A protein surface crowded with charged side chains is awkward to bind. Those groups are comfortable in water, so a partner that covers them must replace the lost hydrogen bonds or leave the charged tips exposed. The site considered here, on an HPt domain-containing protein from unclassified Verrucomicrobiota, poses this problem: arginines and acidic residues lie among prolines, glycines and a few aliphatic side chains, mostly on helices.

The target sequence is: MSEDNSWDSAAIARLEKIGGRKLVREMLAIVLEYVPKKLEAARDGERAGDLDAIQHAVHPIRSSAANVGARAVQELASRIERLAIDKQPGQIPALLREMEAAFIRVQPLLEREMNLP

The binder is a nanobody, which starts as: QVQLVESGGGLVQAGGSLRLSCAASGFTFSRYGMHWYRQAPGKEREWVAAISAKKGDAHYADSVKGRFTISRDNAKNTVYLQMNSLKPEDTAVYYCNVYLYVSRRLTEEYWGQGTQVTVSA

Residues are numbered sequentially along each chain, without an antibody numbering scheme. All structures and changes in binding described here are predictions, and none has been measured. Each round makes one mutation in the parent, the best design so far. The first parent is the starting nanobody, which cannot be placed on the target with confidence.

## Round 1: serine at 104

Mutating R to S at position 104, in the binder's CDR3, is predicted to be deleterious. A long, positively charged side chain gives way to a small hydroxyl-bearing one. Neither design has a reliable placement, so the loss cannot be traced to a particular contact.

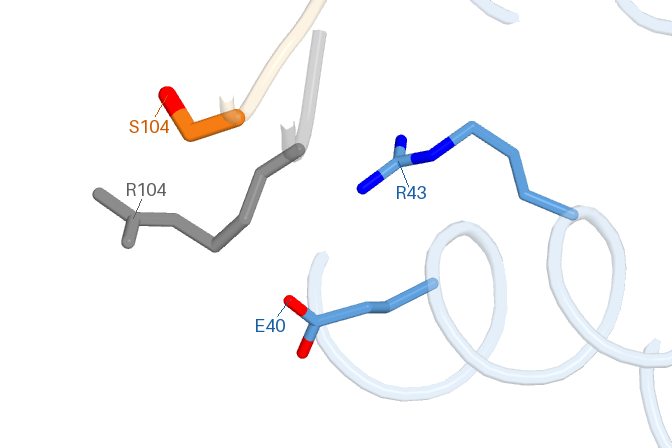
R to S at binder position 104 with target E40 and R43, showing the old side chain in gray, the new one in orange and target residues in blue. In every panel, a dashed line is a polar contact in that particular model; the text follows the consensus of the predictions, so the two can differ.

## Round 2: asparagine at 104

With R to N at position 104, the design ranks lower than the parent. Asparagine offers more hydrogen-bonding groups than serine, but the binding mode stays uncertain. Both replacements give up length and charge, so either property may matter here.

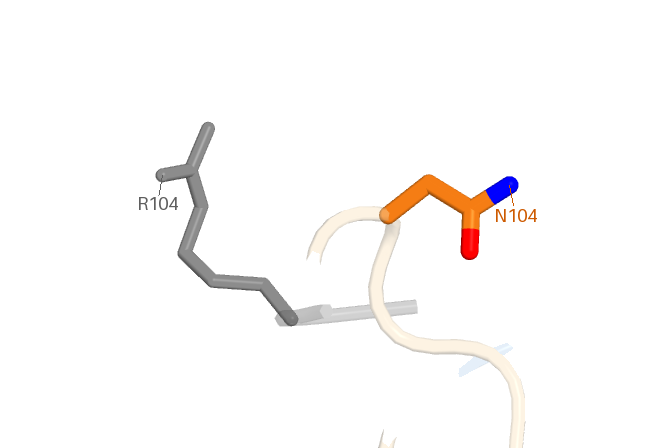
R to N at binder position 104, with the old binder laid onto the new pose and no target residue near enough to draw.

## Round 3: aspartate at 52

In CDR2, S to D at position 52 is predicted to be deleterious. A carboxylate costs more to remove from water than a hydroxyl does, which could matter if this spot is covered. With no dependable pose before or after, that remains a guess.

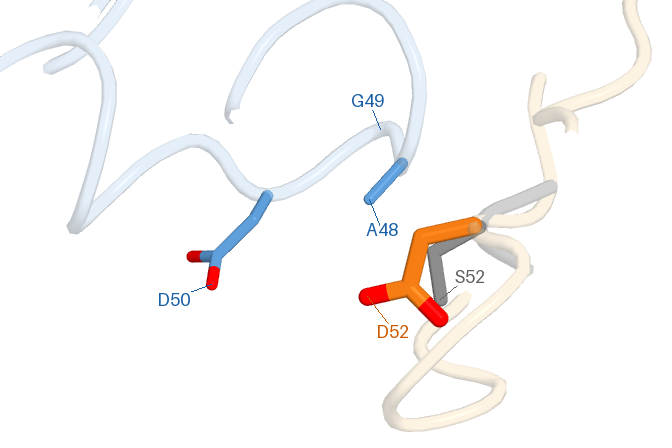
S to D at binder position 52, with target A48, G49 and D50.

## Round 4: aspartate at 32

The mutation Y to D at position 32, in CDR1, ranks lower. It trades a broad aromatic ring for a short acid. An acid might seem a natural partner for a site with several arginines, but it brings no well-defined complex.

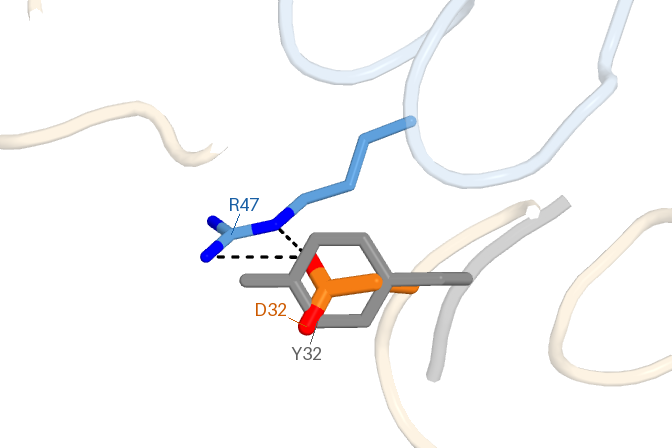
Y to D at binder position 32, with target R47.

## Round 5: glutamate at 101

Changing Y to E at position 101, in CDR3, is predicted to be neutral, and the parent is kept. The two side chains differ greatly in shape and charge, yet neither design settles on the target. Such a tie says little about what the position would prefer in a formed interface.

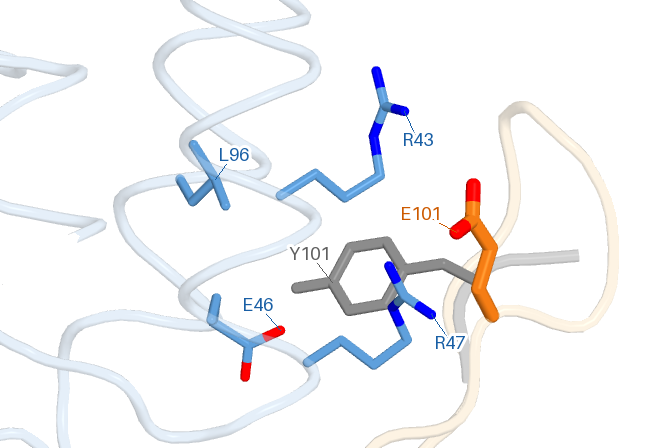
Y to E at binder position 101, with target R43, E46, R47 and L96.

## Round 6: tryptophan at 103

Replacing S with W at position 103, also in CDR3, gives a design that ranks lower. Tryptophan can bury a lot of surface, but only where there is room for it. The placement is still unreliable, so crowding is just one possibility.

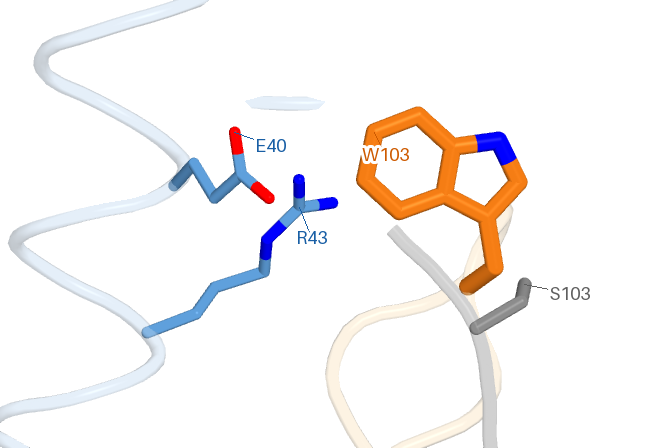
S to W at binder position 103, with target E40 and R43.

## Round 7: leucine at 32

Back in CDR1, Y to L at position 32 is predicted to be deleterious. Leucine keeps hydrophobic bulk while losing the flat ring and the hydroxyl. There are no trustworthy contacts to compare, but being nonpolar does not appear to be enough here.

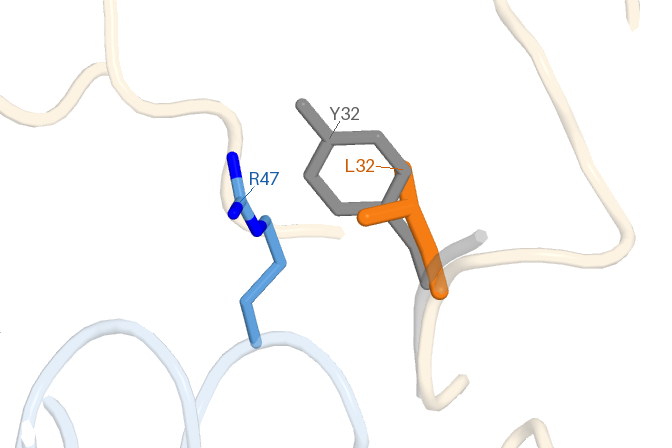
Y to L at binder position 32, with target R47.

## Round 8: serine at 32

The variant with Y to S at position 32 ranks lower, and its pose is again unresolved. Serine keeps a hydroxyl but little else. An acid, an aliphatic residue and a small alcohol have now all fallen short of tyrosine, which suggests that the ring itself is useful.

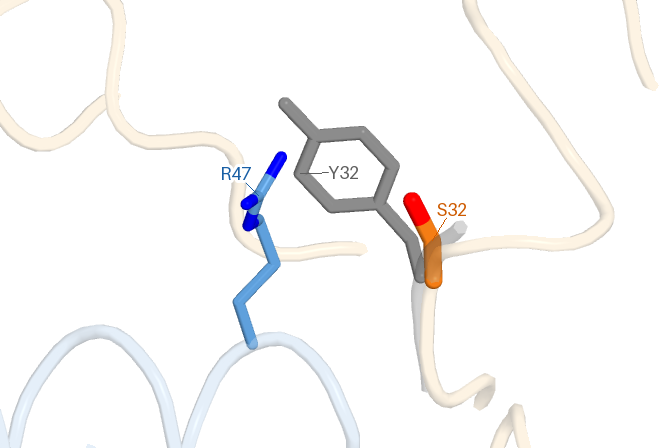
Y to S at binder position 32, with target R47.

## Round 9: isoleucine at 107

A mutation of T to I at position 107, in CDR3, is predicted to be deleterious. Both residues branch at the beta carbon, but isoleucine is larger and has no hydroxyl. Neither model is firm enough to show which difference counts, and the starting design remains the parent.

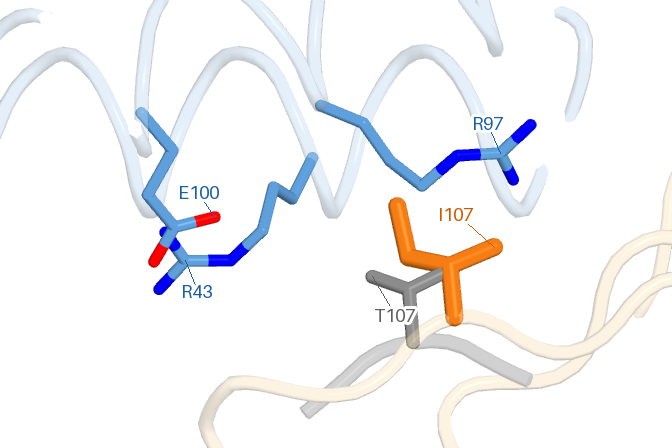
T to I at binder position 107, with target R43, R97 and E100.

## Round 10: isoleucine at 102

Changing V to I at position 102, in CDR3, is predicted to be beneficial. The complex is now defined well enough to read contacts from it, yet I102 itself makes no consistent contact with the target. Contacts therefore do not explain the gain. The extra methylene may act indirectly, perhaps by steadying the loop. This design becomes the parent.

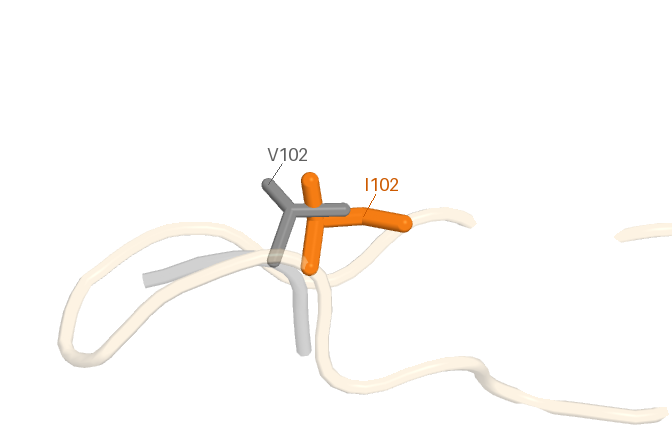
V to I at binder position 102, with no target residue near enough to draw.

## Round 11: tyrosine at 103

On the new parent, S to Y at position 103 ranks much lower. The backbone of binder S103 hydrogen-bonds to target R43, whereas the mutant has no reliable pose. Tyrosine has the same backbone atoms, so its ring may keep the loop from adopting the shape that bond needs. The result with tryptophan also fits a position intolerant of bulk.

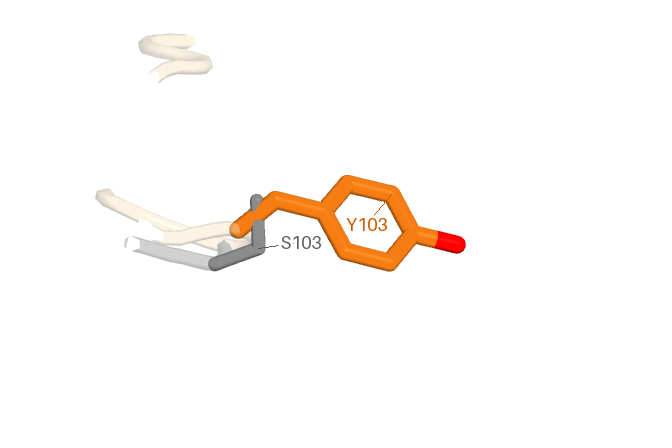
S to Y at binder position 103, with no target residue near enough to draw.

## Round 12: aspartate at 31

In CDR1, R to D at position 31 is predicted to be deleterious. Binder R31 hydrogen-bonds through its backbone to target R47, while the two positive charges sit close together. Reversing the charge looks attractive on paper, but the mutant can no longer be placed with confidence. The arginine seems to offer something that outweighs any repulsion.

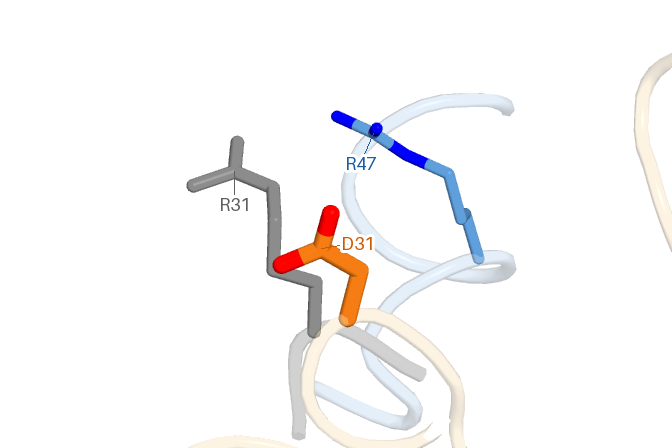
R to D at binder position 31, with target R47.

## Round 13: lysine at 50

The mutation A to K at position 50, in CDR2, is predicted to be strongly deleterious. Binder A50 only grazes target P89, and with lysine the defined pose is lost. A light contact need not mean spare room: a long, charged side chain may fit poorly beside a proline ring that offers it no polar partner.

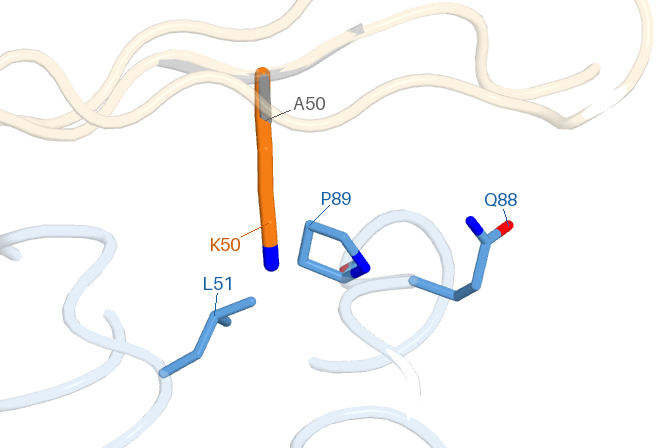
A to K at binder position 50, with the variant laid onto the earlier design's pose beside target L51, Q88 and P89.

## Round 14: serine at 99

With Y to S at position 99, in CDR3, the design ranks lower. Binder Y99 rests against target P93, a pairing of aromatic ring and proline that is often favorable. Serine is probably too small to supply that contact, and the mutant's placement becomes uncertain.

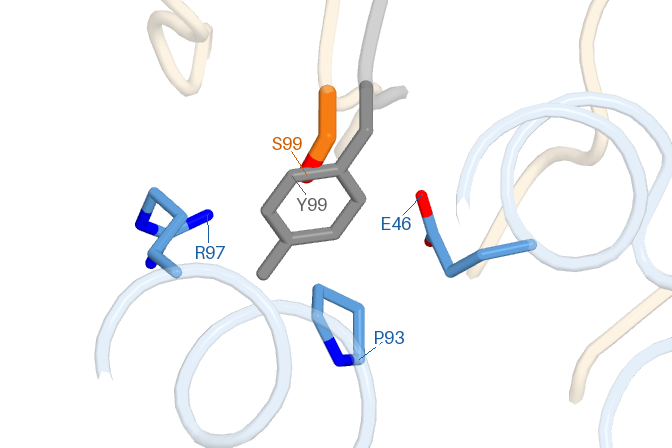
Y to S at binder position 99, with target E46, P93 and R97.

## Round 15: asparagine at 31

Mutating R to N at position 31 leaves the design ranked far lower. The like-charge pairing with target R47 is removed, but no dependable pose remains in which to find the backbone hydrogen bond. Asparagine and aspartate are both short, so arginine's length or charge may help position CDR1. The contacts do not show why asparagine fares worse.

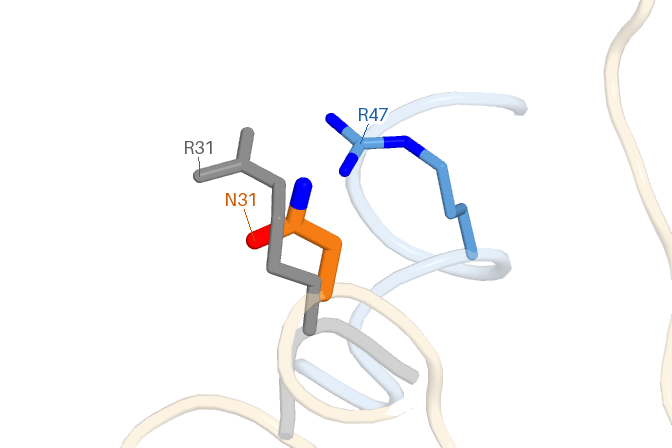
R to N at binder position 31, with target R47.

## Round 16: leucine at 101

Changing Y to L at position 101 is predicted to be strongly beneficial. Binder L101 lies against target R43 and R47, just as the tyrosine does, and binder T107 gains a contact with target R97. Arginine has a hydrocarbon stem beneath its charged tip, and leucine may fit against these stems more compactly, letting CDR3 settle closer. Glutamate's neutral result here came on a different parent, so it is not a direct comparison. The leucine is kept.

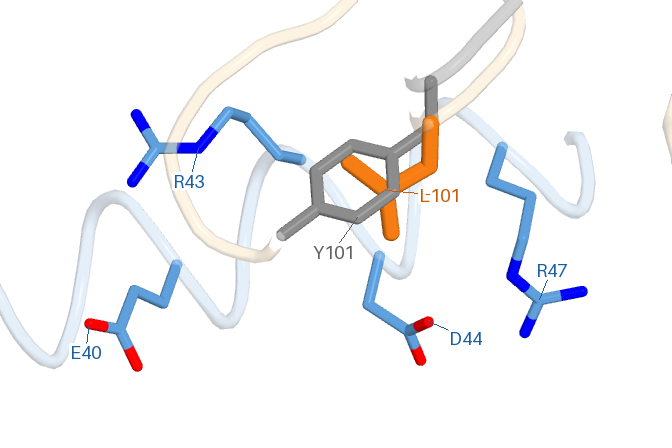
Y to L at binder position 101, with target E40, R43, D44 and R47.

## The resulting design

The best design carries V to I at position 102 and Y to L at position 101. It ranks far higher than the start, and its interface is predicted with moderate confidence.

Its sequence is: QVQLVESGGGLVQAGGSLRLSCAASGFTFSRYGMHWYRQAPGKEREWVAAISAKKGDAHYADSVKGRFTISRDNAKNTVYLQMNSLKPEDTAVYYCNVYLLISRRLTEEYWGQGTQVTVSA

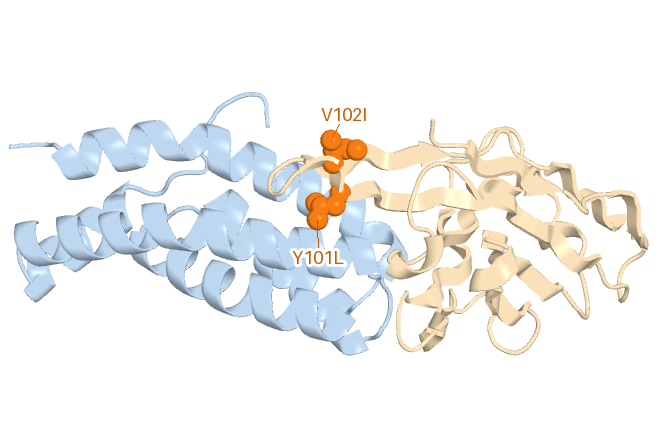
The whole final complex, with the target in pale blue, the binder in pale orange and the side chains that differ from the start as orange spheres.

## What this target wants

The predictions favor a binder that meets the target's arginines with side-chain packing and backbone hydrogen bonds. Target R47 is central: binder Y32 and L101 lie against it, while the backbones of R31 and G33 hydrogen-bond to it. Target R43 is met by L101 and the backbone of binder R104, which also touches target E40. The preferred residues are an aromatic at 32, leucine at 101 and arginine at 31 and 104, with isoleucine at 102 in an apparently supporting role.

The target's prolines are matched with rings. Binder Y99 covers target P93 and E46, binder W47 covers target P89 and G90, and binder H59 contacts target L51, K87 and P89. Binder Y37 hydrogen-bonds to the backbone of target G90, and the backbone of binder Y60 to target Q88. Of these positions only 99 was varied, so the others rest on the modelled structure alone.

Small residues complete the fit, with binder S52 against target G49, A53 against target A48 and T107 against target R97. The predictions argue against lysine at 50, large aromatics at 103, isoleucine at 107 and loss of the ring at 32 or 99. They also give no support to adding acids simply because the target carries arginines: aspartate ranks lower at 31, 32 and 52, and glutamate at 101 brings no gain.